Tuning a minibinder against CutA

The target is CutA, a bacterial divalent-cation tolerance protein. Its binding site combines a helical surface, where leucines lie among polar and charged side chains, with a neighbouring patch of strands and loops rich in aromatic rings.

Target sequence: MTNGGPALVVLVTVPSDAQAVELGQRLVDERLAACVNVVPGITSIFMWEGRREEAAETLLLIKTRREGYPALQQRILELHPYSVPEILALAVVEGSPAYLQWVRDSVPVEGR

The starting binder, 69 residues with three helices: RNMSPEAKAIDVIEQRAVALIEAGPGADQAEVAEVLRLIREMRARIRGQTKYELLYDLLSKFERRLEAQ

The binder's opening loop lies against target F46, Y82 and S83. Its first helix reaches target S16 and Q19, while its third runs along target A18 to R26 and meets L79. All structures and binding changes here come from a computer model judging predicted interfaces, and none is measured. Each round mutates the working design, the best one so far, and is compared with it.

What happens when N2→H, D11→L and E53→D go in together? Predicted affinity is much higher. In the opening loop, H2 keeps the backbone hydrogen bond to target S83, adds hydrogen bonds to W48 and E49, and rests against the W48 ring. In the first helix, D11 only grazes target Q19, whereas L11 makes a nonpolar contact with P15. In the third helix, D53 trades packing and salt bridges (to target R26 and R75) for a backbone hydrogen bond to R26, and escapes the like charge of target E30. The credit can't be divided, and all three mutations enter the working design.

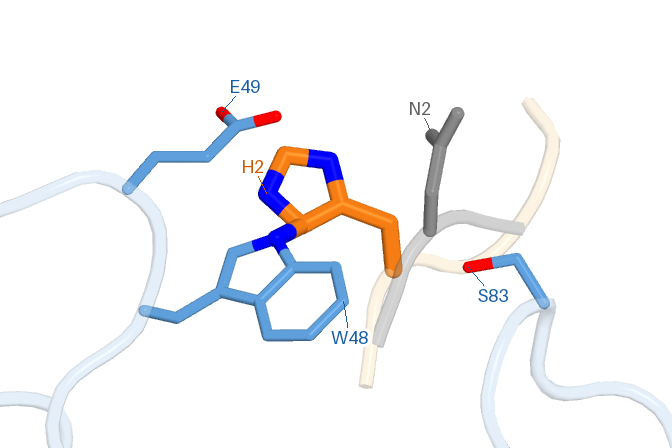
Binder N2→H beside target W48, E49 and S83, with the old side chain gray, the new one orange and target residues blue. Only one of the repeated predictions is pictured each time, with dashes for its possible hydrogen bonds; the text goes by what most predictions agree on, which may be fewer bonds.

How do H2→N, E14→D and F62→L fare? This variant scores far below the working design. N2 holds target S83 but loses W48 and E49. D14, in the first helix, keeps the hydrogen bonds to target S16 and Q19 but leaves A18. In the third helix, F62 brushes target A18, while L62 makes no lasting contact. Any of these losses could matter.

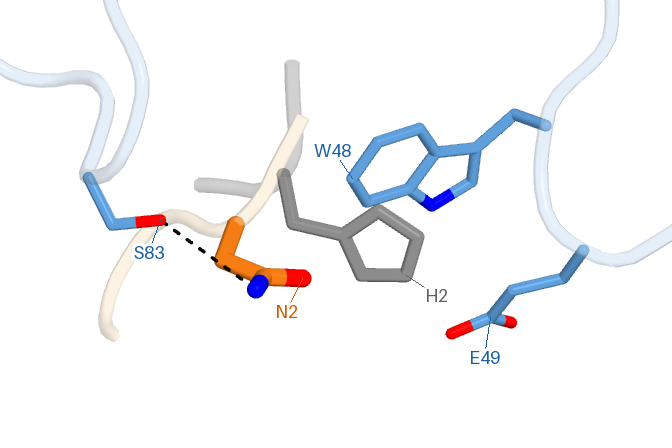
Binder H2→N with target W48, E49 and S83.

What about a pair of tyrosines, H2→Y and E14→Y? The result is expected to be a much weaker binder, and the model cannot place it reliably on the target. Both original residues make hydrogen bonds, H2 to target W48 and E49, and E14 to S16 and Q19. A bulky ring may fit poorly at either spot.

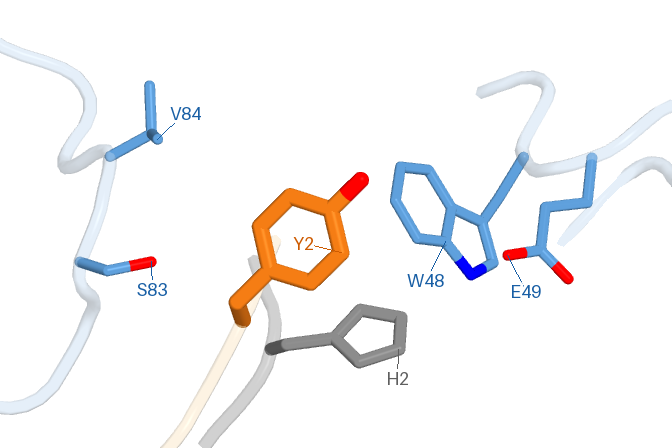
Binder H2→Y near target W48, E49, S83 and V84.

What does reversing a charge with R1→E do? Predicted affinity is lower. Binder R1 lies against target F46 and Y82, hydrogen-bonds to T13 and forms a salt bridge with E57. Glutamate still touches both rings but brings negative charge close to target E57 and E86, and binder H2 loses its bond to E49. Exchanging attraction for repulsion is the likely cost.

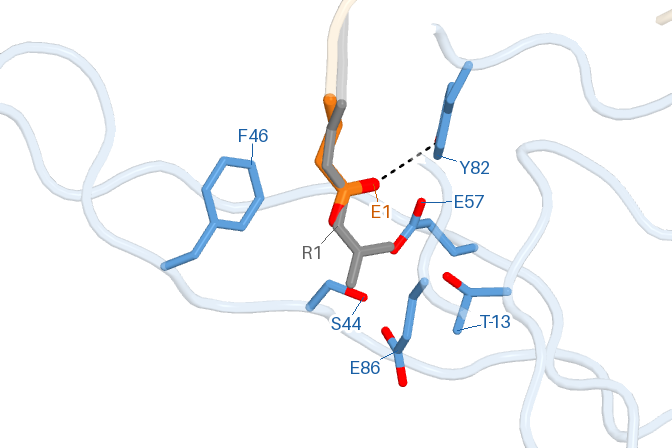
Binder R1→E among target F46, E57, Y82 and E86.

How does the design respond to E14→Q with L54→S? It is predicted to bind far more weakly, with no trustworthy bound arrangement. L54, in the third helix, normally nestles against target E22, L23 and L79, and a small polar serine would probably leave those leucines poorly covered. Glutamine could also alter the hydrogen bonding at position 14, so the blame is unsettled.

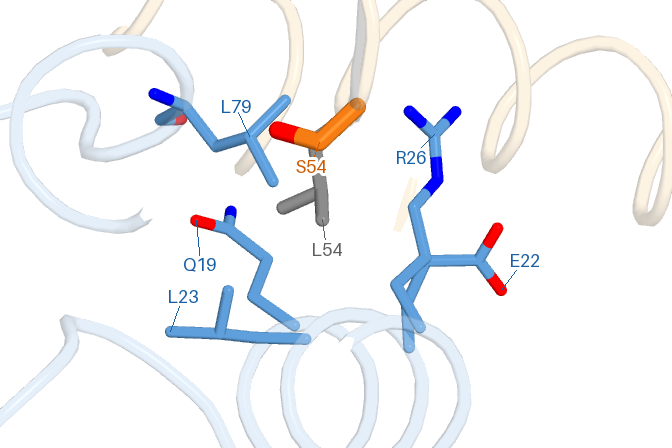
Binder L54→S, laid onto the earlier design's pose, with target E22, L23 and L79.

Where do R1→H and K61→R leave things? The pair scores far below the working design. H1 still meets target F46 and Y82, but the salt bridge to E57 becomes a hydrogen bond, and the bond to T13 goes, as does binder H2's bond to E49. In the third helix, R61 retains lysine's salt bridge to target E22 and hydrogen bond to Q25, without its packing against E22. Histidine is mostly neutral, so lost charge is one plausible contributor.

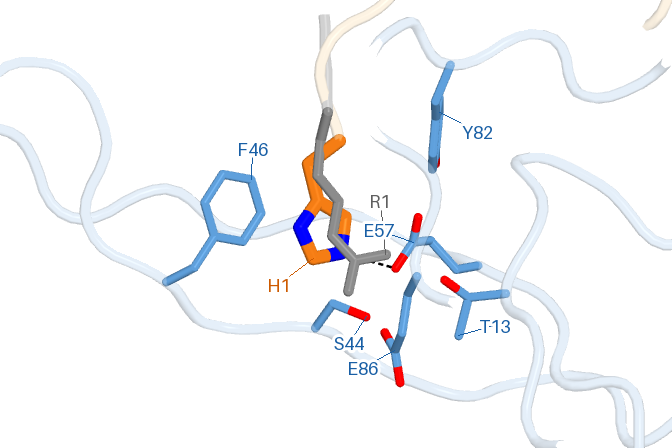
Binder R1→H with target T13, F46, E57 and Y82.

What comes of combining R1→L, D53→Y and L54→S? Predicted affinity is much lower, and no convincing complex emerges. Leucine cannot replace R1's salt bridge to target E57, tyrosine adds bulk near target R26, and serine strips away much of the nonpolar surface facing target L23 and L79. As in the earlier round with L54→S, other mutations obscure its share.

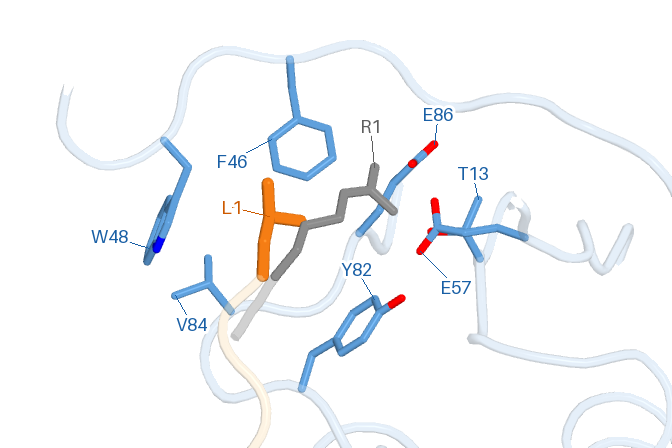
Binder R1→L beside target F46, E57, Y82 and E86.

And E14→L on its own? This is expected to be a far weaker binder, again without a dependable placement. Leucine's side chain cannot make glutamate's hydrogen bonds to target S16 and Q19. Since nothing else is mutated, the round suggests that those bonds help anchor the first helix.

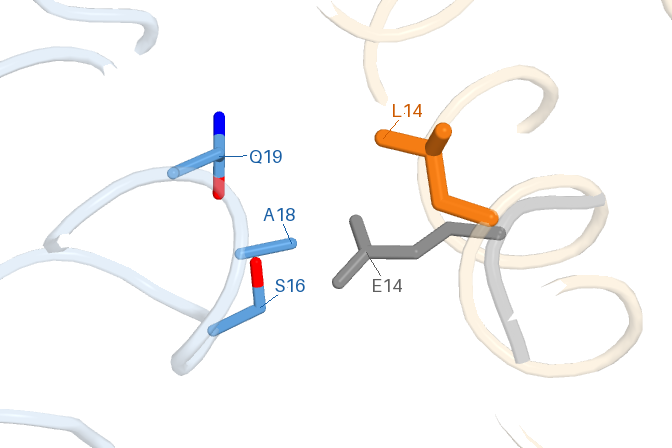
Binder E14→L facing target S16, A18 and Q19.

What if the mutation is E14→D alone? The variant is predicted to bind more tightly and becomes the working design. Aspartate preserves the hydrogen bonds to target S16 and Q19 while giving up the contact with A18. Binder H2 gains a backbone hydrogen bond to target S83 and loses its bonds to W48 and E49. The contacts show no obvious net gain, though a shorter acid may sacrifice less flexibility on binding.

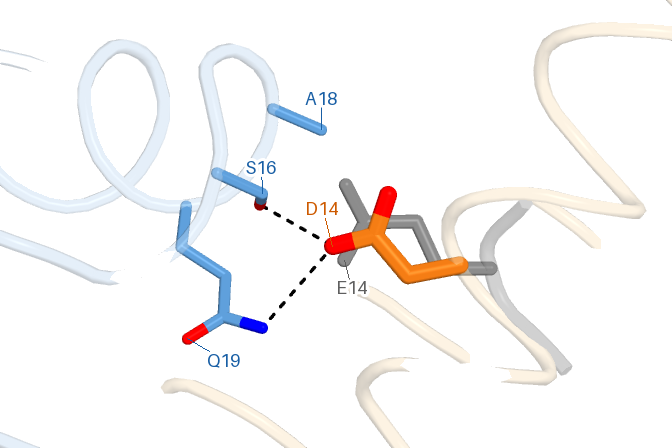
Binder E14→D facing target S16, A18 and Q19.

How does a larger side chain, L54→Y, perform? It scores below the working design. Tyrosine keeps leucine's contacts with target E22, L23 and L79 and also reaches Q19 and R26, while binder M3 picks up target P81. Touching more of the target is not enough here, perhaps because a rigid ring with a polar tip fits the target's leucines less well.

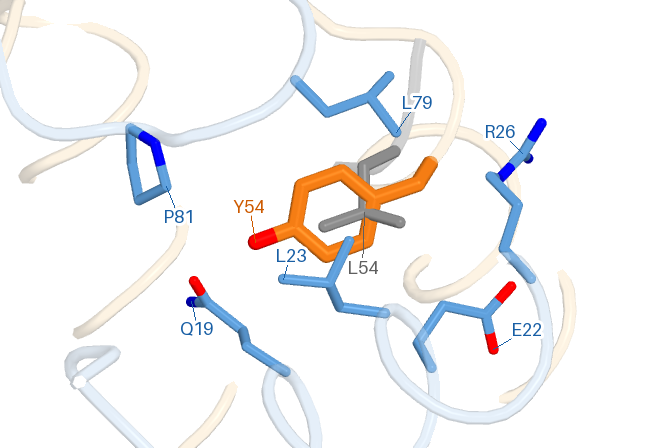
Binder L54→Y among target Q19, E22, L23, R26 and L79.

What follows from M3→Y plus D14→L? Predicted affinity is far lower, and the binder's position becomes uncertain. M3 ordinarily leans on target Y82, and D14 bonds to S16 and Q19. Leucine at 14 is already costly alone in an earlier round, so this says little about tyrosine at 3.

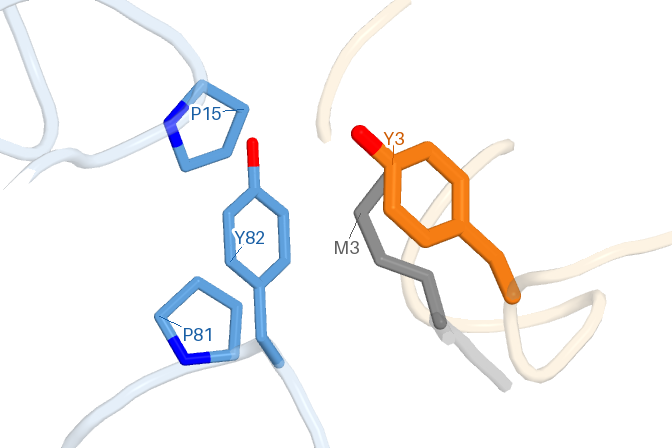
Binder M3→Y, overlaid on the earlier design's pose, near target P15, P81 and Y82.

How do R1→V, K51→M and L54→V work together? They are predicted to make binding much weaker. V1 keeps target F46 but loses Y82 and the E57 salt bridge, and binder H2 loses its backbone bonds to S83. In a binder loop, M51 turns a glancing touch on target E78 into a backbone hydrogen bond and meets P81. V54 retains leucine's partners. The loosened opening loop seems the likeliest cause.

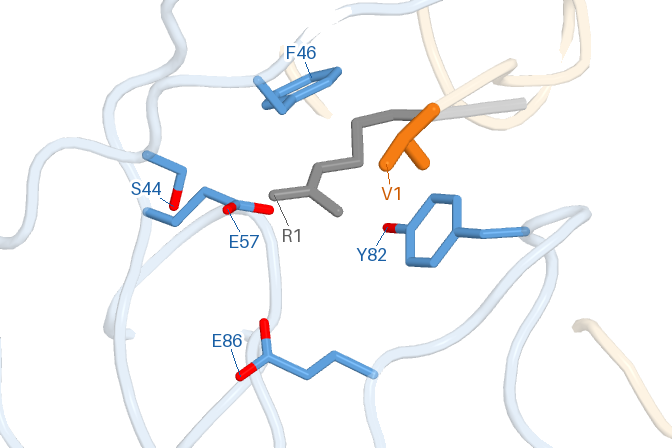
Binder R1→V with target F46, E57 and Y82.

Do A44→P and R45→K, in the second helix, make a difference? Predicted affinity is about the same. Neither position has a persistent target contact before or after. Binder M3 gains target P81 without evident benefit, and the working design stays as it is.

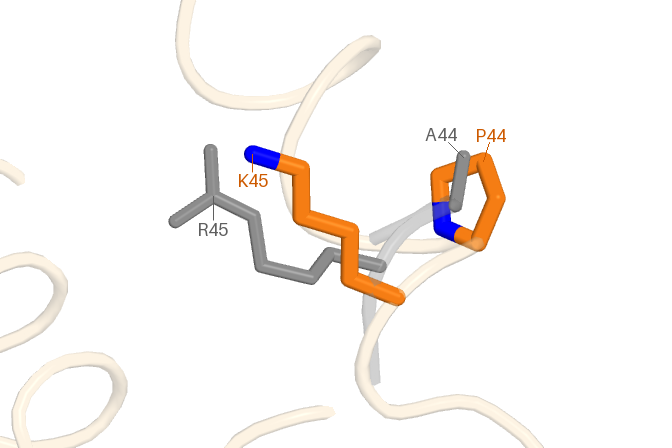
Binder A44→P and R45→K, with no target residue close enough to draw.

What does A44→P do by itself? It scores about level with the working design and is not kept. Position 44 remains off the interface, while binder M3 gains target P81 and H2 loses a backbone bond to S83. Proline tends to disrupt helices, so an unchanged binding prediction is no assurance of a stable fold.

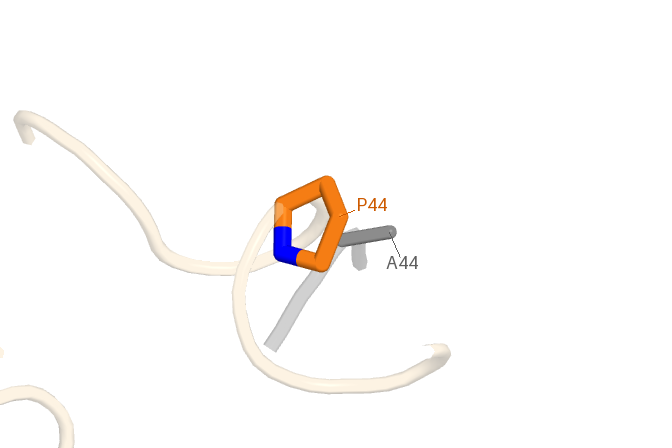
Binder A44→P, with no target residue near enough to show.

How about H2→N with R43→K? The variant is expected to bind about as well, and is not carried forward. Like histidine, N2 touches target W48 and pairs its backbone with S83, although the additional backbone bond goes. Position 43, in the second helix, stays clear of the target. Since N2 and D14 are tolerated together here, suspicion for the second round's drop falls on F62→L.

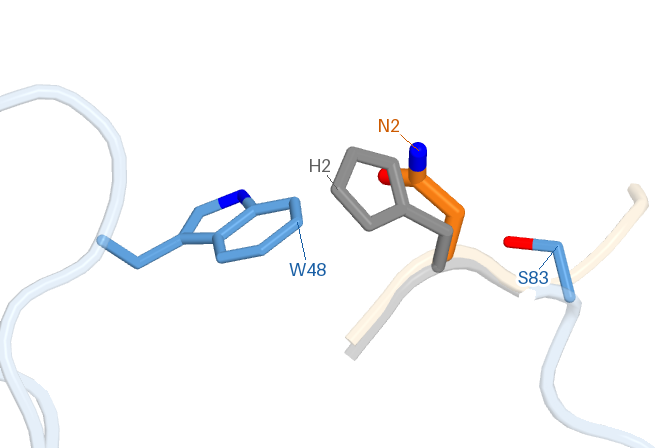
Binder H2→N next to target W48 and S83.

What is the effect of A9→E and Q15→K in the first helix? Predicted affinity is higher, and both join the working design. Neither original residue holds a contact with the target. K15 now lies against target S16, while E9 still has no partner there. The new contact may explain the gain, but an effect of E9 on the helix or its charge cannot be excluded.

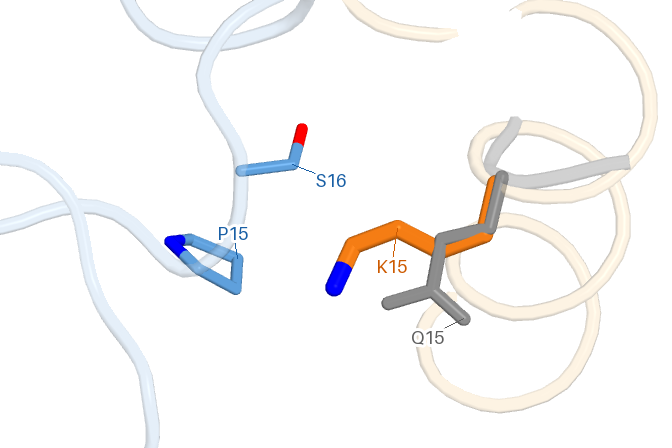
Binder Q15→K beside target P15 and S16.

Does V32→K change anything? It scores roughly the same, so the working design keeps valine. Neither side chain engages the target from this second-helix position, which probably explains the indifference.

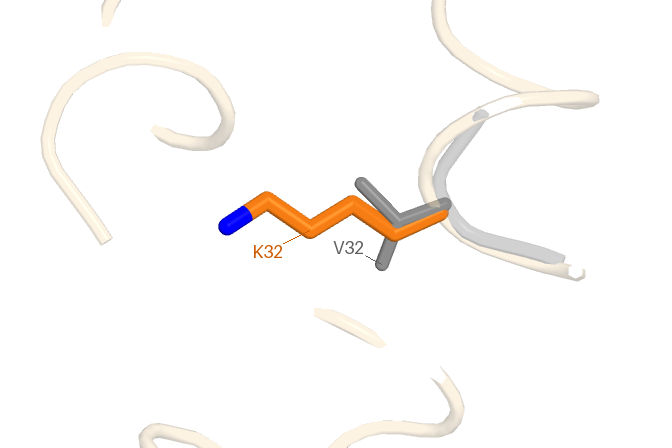
Binder V32→K, with no target residue within drawing range.

The best design overall carries N2→H, A9→E, D11→L, E14→D, Q15→K and E53→D. It is predicted to bind far more tightly than the start, with a confidently modelled interface.

Its sequence: RHMSPEAKEILVIDKRAVALIEAGPGADQAEVAEVLRLIREMRARIRGQTKYDLLYDLLSKFERRLEAQ

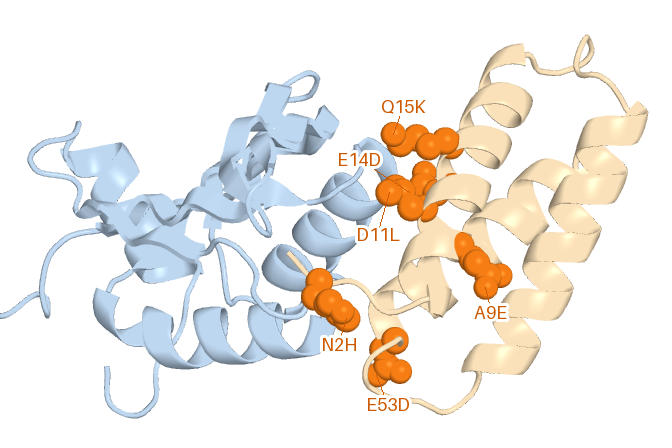
The whole final complex, with the target pale blue, the binder pale orange and side chains that differ from the start as orange spheres.

So what does CutA want from a binder? In the opening loop, the predictions favor arginine at 1, whose long chain lies on target F46 and Y82 while its charge pairs with E57. Histidine or asparagine serves at 2, where the backbone bonds to target S83, and M3 covers P81 and Y82. In the first helix they favor an acid at 14, preferably aspartate, for target S16 and Q19. L11 against target P15 and K15 against S16 belong to favorable combinations, though neither is tested alone.

In the third helix, the predictions favor leucine at 54 against target L23 and L79 and, less directly, phenylalanine at 62 against A18. Binder L55 and L58 cover target Q19, while D57 and K61 pair with target R26 and E22, respectively. The clearest things to avoid are an acid at 1, leucine at 14 and tyrosine at 54. Neutral residues at 1 and smaller ones at 54 appear only in combinations that score poorly, and the second-helix mutations tried offer no predicted gain.